The site considered here on the phage protein GP46 posed a problem of mixed chemistry. Aliphatic side chains lay among carboxylates and amides on a helix, with a strand and several loops alongside, so an antibody had to cover nonpolar surface while compensating the polar groups from which it displaced water. All structures and outcomes described here were computed, and no change in binding was measured.

The target sequence was: MDVLIDPTTADYAGQRITTLANAVYLRLKTPLGSYWADPTLGSRLHELQREKDLTRVYTLARQYAEQALVPLIEDGRAQRITVTATRLQPGRCLLHVSVVDQGGVEQIFTHHVKVA

The starting antibody Fv was: VH: EVQLLESGGGLVQPGGSLRLSCAASGFTFSDYDMSWVRQAPGKGLEWVSSIRYNGGDTYYADSVKGRFTISRDNSKNTLYLQMNSLRAEDTAVYYCARRGTPGGGSYHHMDVWGQGTTVTVSS VL: QAVLTQPASLSASPGASASLTCTLRSGFSVRFYSIYWYQQKPGSPPQYLLRYKTDSNKQQGSGVPSRFSGSKDASANAGILLISGLQSEDEADYYCMIRTPSSRVFGGGTKLTVL

Co-folded model of the target and the binder:
Amino acid sequence: MDVLIDPTTADYAGQRITTLANAVYLRLKTPLGSYWADPTLGSRLHELQREKDLTRVYTLARQYAEQALVPLIEDGRAQRITVTATRLQPGRCLLHVSVVDQGGVEQIFTHHVKVA
Amino acid sequence: EVQLLESGGGLVQPGGSLRLSCAASGFTFSDYDMSWVRQAPGKGLEWVSSIRYNGGDTYYADSVKGRFTISRDNSKNTLYLQMNSLRAEDTAVYYCARRGTPGGGSYHHMDVWGQGTTVTVSS
Amino acid sequence: QAVLTQPASLSASPGASASLTCTLRSGFSVRFYSIYWYQQKPGSPPQYLLRYKTDSNKQQGSGVPSRFSGSKDASANAGILLISGLQSEDEADYYCMIRTPSSRVFGGGTKLTVL
């Protein structure tokens, strides 16, 4: 389990990853509800490994990612977030996450999700 | 006293254009994100567009993308909405609204609203 | 299908309480969102009332009486505006709003009648 630094206050010193990139990564990778200090931290993306309806899995992946990233909008660290989900290969979904940060700079993240 | 005053509404034919203005006073306009919100007769509120305090970023509802352009002139304390290719469904009272948190910070409440300006799109 | 659904109207007696609901579409979980509430009286622009996300993460609008409060009903996937001690001046339209990652969305509004 990763040790989490509060994504609203500071990065861990010496990290190459920007505060925003680290926040996006942690919110997508952390299973929702697994962090006691903030029960809204994380995503339901881990549940998609058991989803059998491949027609829906990409819609769910996009929705779960969008929901997990809402707190970045709420706290002002991002102004706009756009998520698209595409099939990378059988059993793998690729999320493209565009984040417009507080300064108006767009950053693009990719996140792989194991599905079905 | 914090005030927003819209102007530029009127009657226009479908396909026509209008430019709305919103004059701000009583606060440091360049510190605040601004929005346009509209309300069709007898209907609810619909967010139209927002712009960052420094003018650097603009955001639009899908219903107006490509037709409307939000802008601001911080030296004149004025917000604008250029509306092109107007349609009957654009008929509404258009409100100018200030985001209640300066500097693009947390939370997205709109704490100060103007009185609105009426746009009617009719043949 | 609308993202936020509010009942079109609600009636309540002076001195009673009114509970106004704002239900999110099934693809949206209420736990992630701050619910913003606005009041609009006839002939006037909307006025901001309050925001509610959790009991520890909420905000009352400037000058808004404490008899207005926010909450959520997780089982109904809804935000709630509670108005206690209703007064005739509370007769108005009430709108909920959320900020999504790419947009801002209002509910259709509820007309509250105080009789």

Residues are numbered sequentially along each chain, and those of the antibody are marked heavy or light. In the starting model, the light-chain loops lay across the target helix around Q67 and V70, the third heavy-chain loop met its end at I73 to D75, and the second reached the strand at Q79 and R80. Each mutant was made from, and compared with, the best design so far, termed the incumbent.

Heavy D57N was predicted to stabilize the complex greatly, and this mutant became the incumbent. The aspartate, in the second heavy-chain loop, had hydrogen-bonded to target Q79, whereas the asparagine lay against target G104 and bonded to its backbone. An amide of nearly the same size carries no charge and can donate as well as accept hydrogen bonds, which probably suited this edge of the site better.

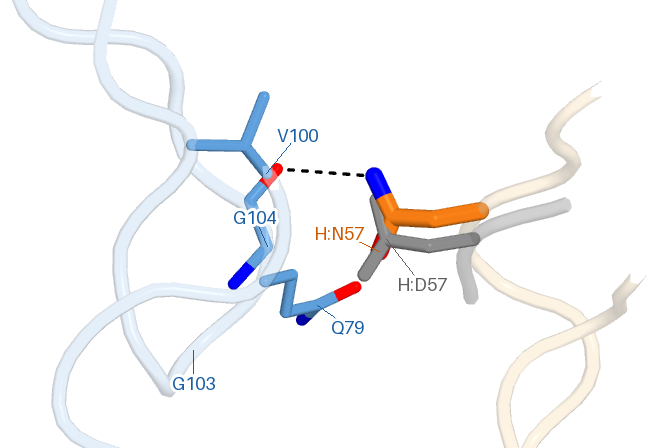
Heavy D57N is shown with the old side chain in gray, the new one in orange, and target Q79, V100, G103 and G104 in blue. These views use one predicted model apiece and draw its polar contacts as dashes; the text counts only contacts that most of the models share.

Combining the reversion heavy N57D with light R31A, F32N and P101V gave a mutant that scored far below the incumbent. It could not be placed reliably on the target, leaving only the old contacts to interpret. Light F32 had rested against target L32, T40 and Q67, and light P101 against target E66, V70 and I81. The restored aspartate and the loss of the aromatic ring were plausible costs, but could not be separated.

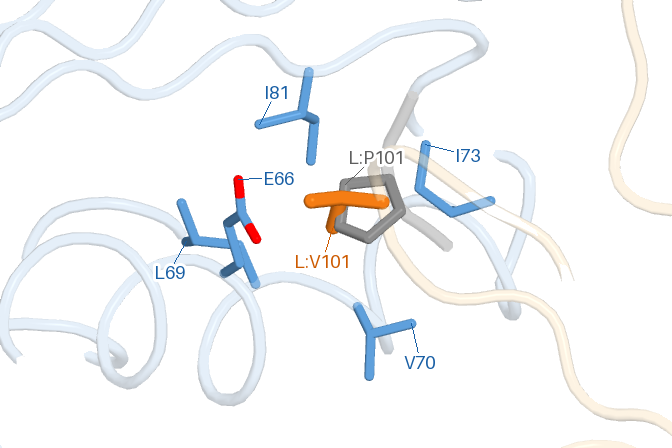
Light P101V is shown with target E66, L69, V70, I73 and I81.

Heavy N57Q and G104L, together with light F32Y and Y36R, were predicted to destabilize the complex severely. The glutamine bonded to the backbone of target G103 instead of G104, and the leucine met target Q102. The new tyrosine bonded to the backbone of target G42, and the arginine formed a salt bridge with target E74. Although heavy Y59 lost its hydrogen bond to target Q79, these mostly reasonable contacts did not explain so large a decline.

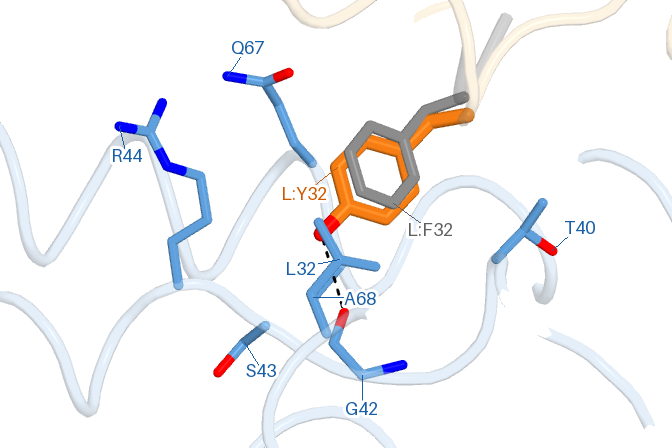
Light F32Y is shown among target residues including L32, G42, Q67 and A68.

The single substitution light R99L scored far below the incumbent. In the third light-chain loop, the arginine had lain against target I73 and hydrogen-bonded to the backbone of Q79. Leucine did neither and instead contacted target E74, while heavy N57 drew away from target G104. Arginine apparently fitted because its aliphatic stem could cover a nonpolar residue while its tip reached a backbone carbonyl.

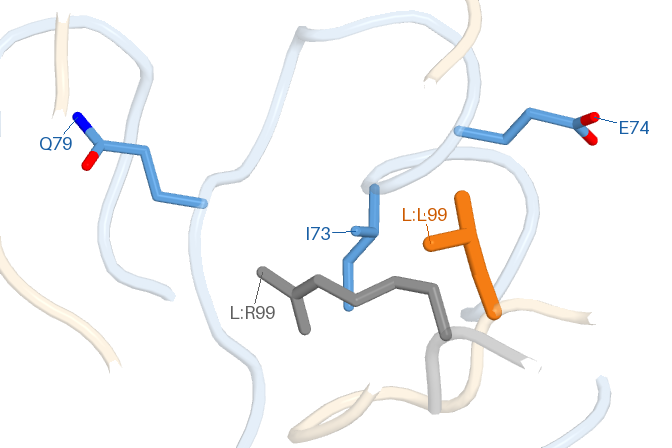
Light R99L is shown beside target I73, E74 and Q79.

A mutant carrying heavy N57D, G104S and Y107H with light F32D also scored far below the incumbent, and yielded no dependable model of the complex. Heavy G104 had only grazed the target, and heavy Y107 had bonded to target E74 through its backbone, which histidine could in principle preserve. Suspicion therefore fell on the aspartates, which brought negative charge toward an already acidic helix, although neither was isolated here.

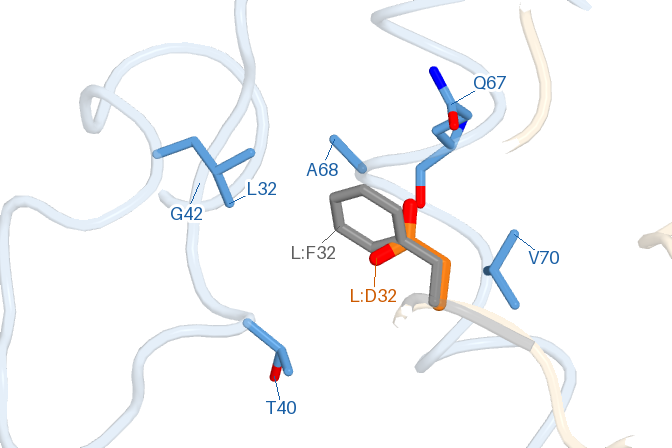
Light F32D is laid onto the incumbent's pose near target L32, T40, Q67 and A68.

For heavy Y59H, G105Y and H108W with light P101D, the prediction was a large destabilization, with no trustworthy binding geometry. Heavy Y59 had engaged target Q79 and R80, and heavy H108 had bonded to the backbone of target I73. Larger rings may have crowded the end of the helix, while aspartate at light 101 would have faced target E66 and the nonpolar V70 and I81, a poor setting for a carboxylate.

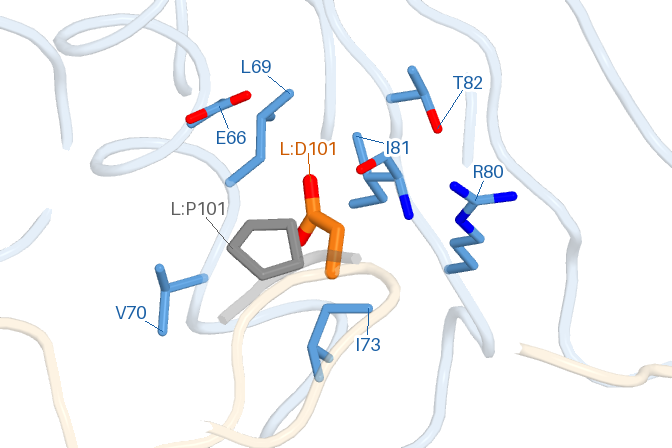
Light P101D is superimposed on the incumbent's pose beside target E66, V70, I73 and I81.

Heavy Y107K with light R31K, F32P and R99A scored far below the incumbent as well, and its position on the target was uncertain. Alanine could not have reproduced the reach of light R99 to target I73 and Q79. Proline may have distorted the first light-chain loop, where light F32 had made close contact and light R31 had merely brushed target L32, P39 and T40.

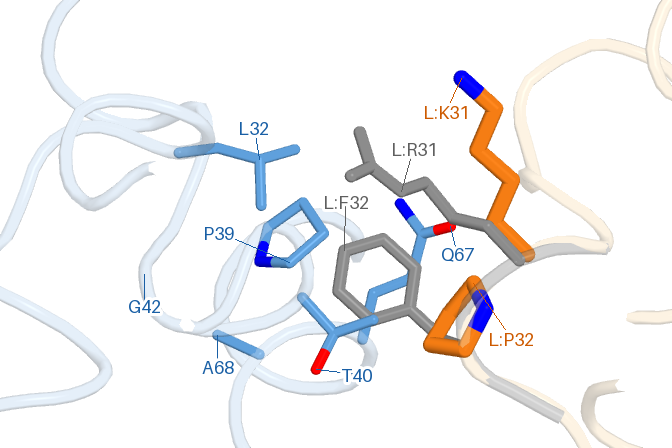
Light F32P and R31K are laid onto the incumbent's pose near target L32, P39, T40 and Q67.

Light R99M, made alone, was predicted to destabilize the complex strongly. Methionine made only glancing contact with target V70 and I73 and lost the bond to the Q79 backbone. New contacts of light F32 with target A68 and light Y33 with target Q67 did not compensate. Taken with the leucine result, this suggested that even a long, flexible nonpolar chain could not stand in for arginine and its polar tip.

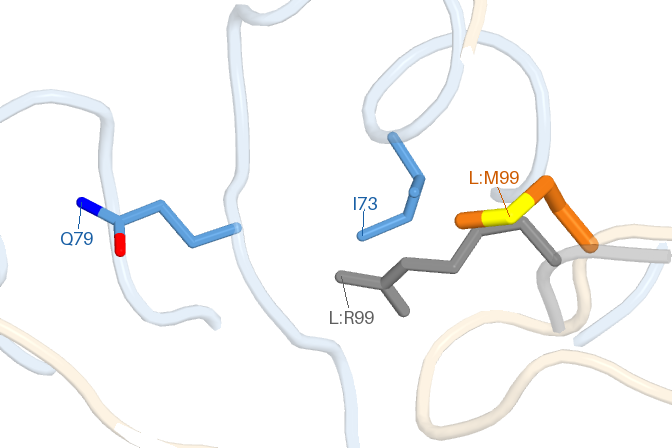
Light R99M is shown with target I73 and Q79.

Light F32L scored about level with the incumbent, which was retained. Leucine kept the contact with target Q67 and exchanged those with target L32 and T40 for one with V70, while neighbouring light Y33 settled against target Q67 and hydrogen-bonded to it. An aromatic ring thus seemed unnecessary when another hydrophobic side chain took its place.

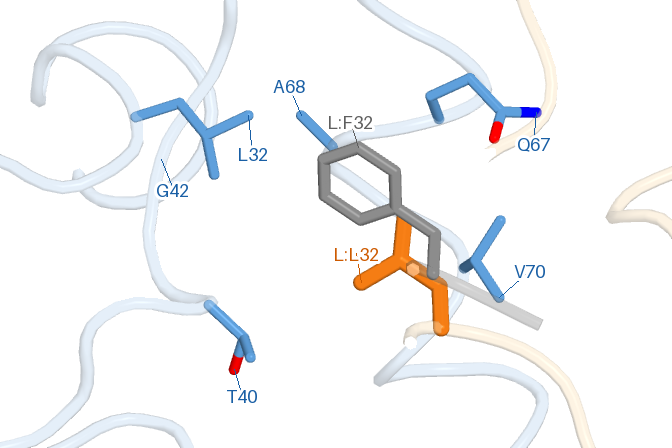
Light F32L is shown among target residues including L32, T40, Q67 and V70.

Heavy S106N and Y107G with light S34N and P101I left the predicted stability essentially unchanged and were not carried forward. The asparagines stayed against target D75 and E74, respectively, but lost the serines' hydrogen bonds. Glycine preserved the backbone bond from heavy 107 to target E74. Isoleucine gave up the proline's backbone bond to target I81 but extended its nonpolar contact to L69, and heavy N57 shifted from target G104 to R80. Gains and losses may have cancelled.

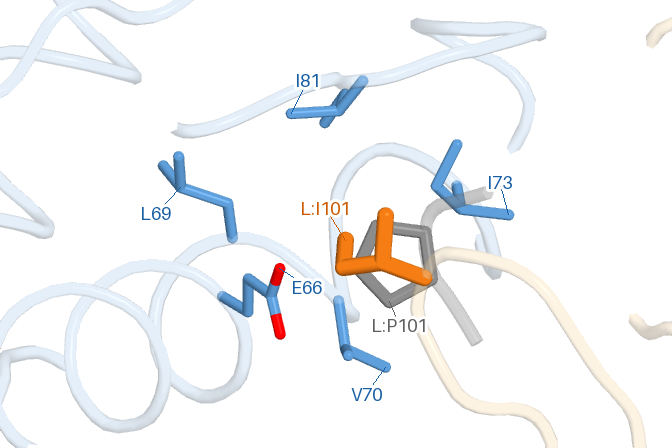
Light P101I is shown with target E66, L69, V70, I73 and I81.

Heavy S106P with light F32L, T100A and P101V scored above the incumbent and replaced it, so all four substitutions were carried forward. The proline remained against target D75 without the serine's hydrogen bond, and the leucine contacted target L32 and Q67. The alanine, like the threonine before it, scarcely reached the target. The valine lay against target E66 and I81, without the former V70 contact or backbone bond.

Elsewhere, heavy N57 left target G104 to bond with R80 and the Q79 backbone, and heavy R52 gained a bond to target Q79 as heavy Y59 lost one. Proline may have stiffened the third heavy-chain loop in a useful shape, but no substitution could be credited individually, and light F32L alone had been neutral.

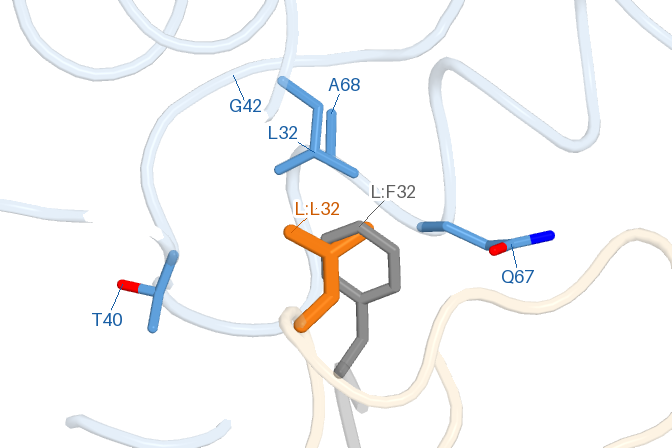
Light F32L is shown with target L32, T40, G42, Q67 and A68.

On this new background, light Y36R was predicted to destabilize the complex. The tyrosine, which now hydrogen-bonded to target E74, gave way to a salt bridge with the same residue. Across the interface, heavy R52 and N57 lost their bonds to the backbones of target Q102 and Q79, respectively, and heavy T58 lost its bond to target R80, though heavy N57 picked up the Q79 side chain. The ion pair perhaps failed to repay the cost of desolvating and accommodating arginine.

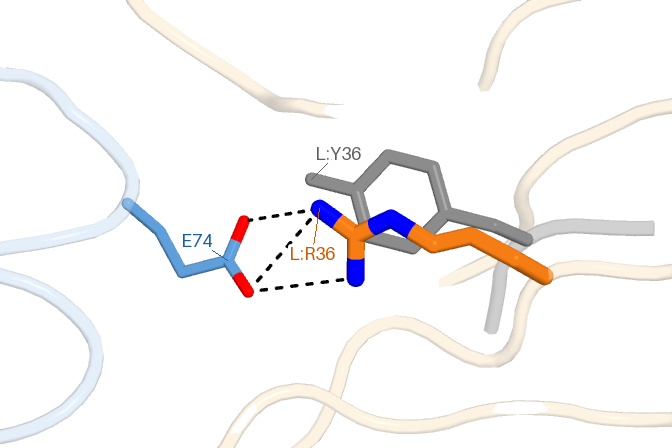
Light Y36R is shown beside target E74.

Heavy N57D and H109Q with light R31A and Y33F scored far below the incumbent. The aspartate formed a salt bridge with target R80 but lacked the asparagine's bond to the Q79 backbone, and the neighbouring bonds of heavy R52 and T58 were rearranged or lost. Heavy 109 had no persistent target contact in either form, light 31 remained peripheral, and the phenylalanine kept contact with target V70. Given the earlier isolated comparison at heavy 57, the aspartate was the likeliest cause.

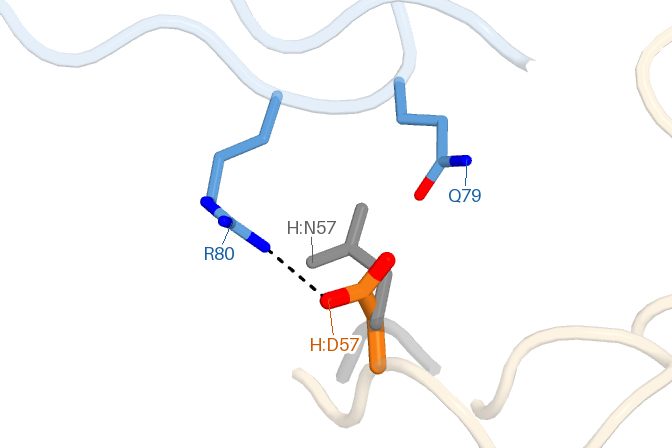
Heavy N57D is shown with target Q79 and R80.

Light Y33F by itself scored on a par with the incumbent and was not adopted. The ring still covered target V70 and also met Q67, while target I73 exchanged its contact with light R99 for one with light V101. The hydroxyl appeared dispensable, which made this substitution an unlikely source of the preceding decline.

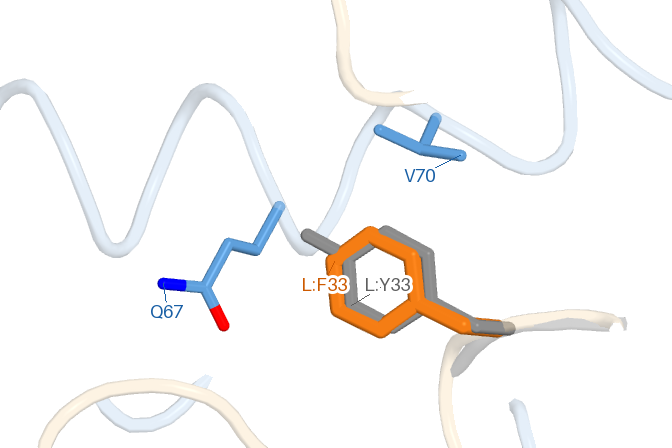
Light Y33F is shown beside target Q67 and V70.

Heavy R99S and G104K with light G27R and Y36G were predicted to destabilize the complex greatly, and no bound arrangement was well defined. Light G27 had bonded through its backbone to target Q67, and glycine at light 36 removed the hydroxyl that had served target E74. Long cationic side chains may have fitted poorly where glycines had been. Heavy R99 had made no lasting target contact, so any effect there was presumably indirect.

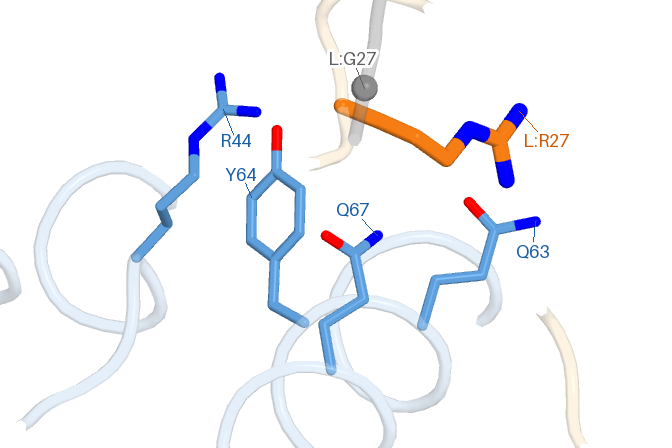
Light G27R is laid onto the incumbent's pose near target R44, Q63, Y64 and Q67.

Heavy R52I and G103I with light F28I and S34K scored far below the incumbent, again without a credible placement. Isoleucine could not have supplied the hydrogen bonds from heavy R52 to target Q79 and the Q102 backbone. Light F28 had rested on target Q67 and light S34 had bonded to target E74, whereas heavy G103 had no consistent contact. Several parts of the interface were probably disturbed at once.

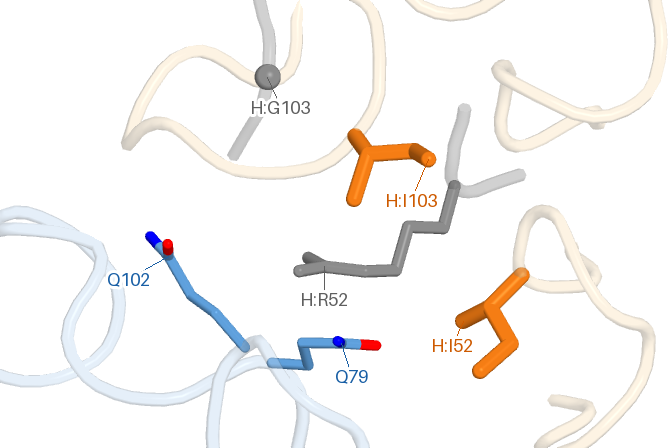
Heavy R52I and G103I are superimposed on the incumbent's pose beside target Q79 and Q102.

The best design overall carried heavy D57N and S106P with light F32L, T100A and P101V. It scored far above the start, and its interface was predicted with confidence.

Its sequence was: VH: EVQLLESGGGLVQPGGSLRLSCAASGFTFSDYDMSWVRQAPGKGLEWVSSIRYNGGNTYYADSVKGRFTISRDNSKNTLYLQMNSLRAEDTAVYYCARRGTPGGGPYHHMDVWGQGTTVTVSS VL: QAVLTQPASLSASPGASASLTCTLRSGFSVRLYSIYWYQQKPGSPPQYLLRYKTDSNKQQGSGVPSRFSGSKDASANAGILLISGLQSEDEADYYCMIRAVSSRVFGGGTKLTVL

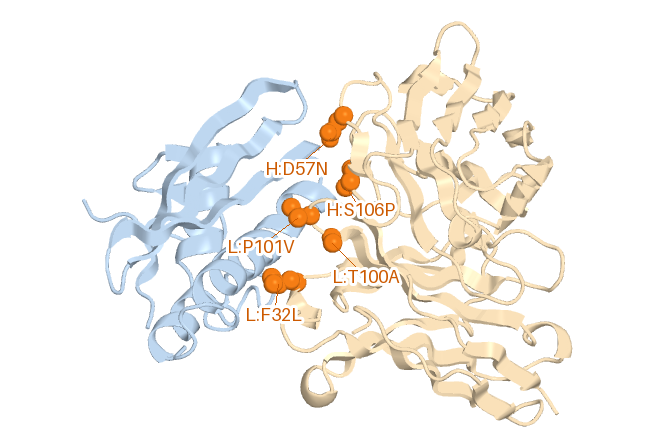
The whole final complex is shown with the target in pale blue, the antibody in pale orange, and side chains that differ from the start as orange spheres.

The predictions favored a binder that offered hydrogen bonds to the target strand and nonpolar cover to the helix. The clearest preferences were for asparagine over aspartate at heavy 57, working with heavy R52, T58 and Y59 around target Q79 and R80, and for arginine at light 99, against target I73. That arginine's bond to Q79 was absent from the final model, so the reason for its value remained uncertain. Leucine or phenylalanine served at light 32, tyrosine or phenylalanine at light 33, and valine, proline or isoleucine, in their respective backgrounds, at light 101. Target E74 was held by the hydroxyls of light S34 and Y36, a salt bridge from light K53 and the backbone of heavy Y107, with heavy P106 and H108 alongside, while the backbones of light G27 and S29 met target Q67.

The predictions disfavored aspartate at heavy 57, nonpolar replacements for light R99 and arginine at light 36. Less certainly, since they appeared only in combinations, they also disfavored small polar or acidic residues at light 32 and 101 and bulky replacements for loop glycines. At heavy 57 and light 36, neutral hydrogen-bonding side chains were preferred even where a charged one could form a salt bridge.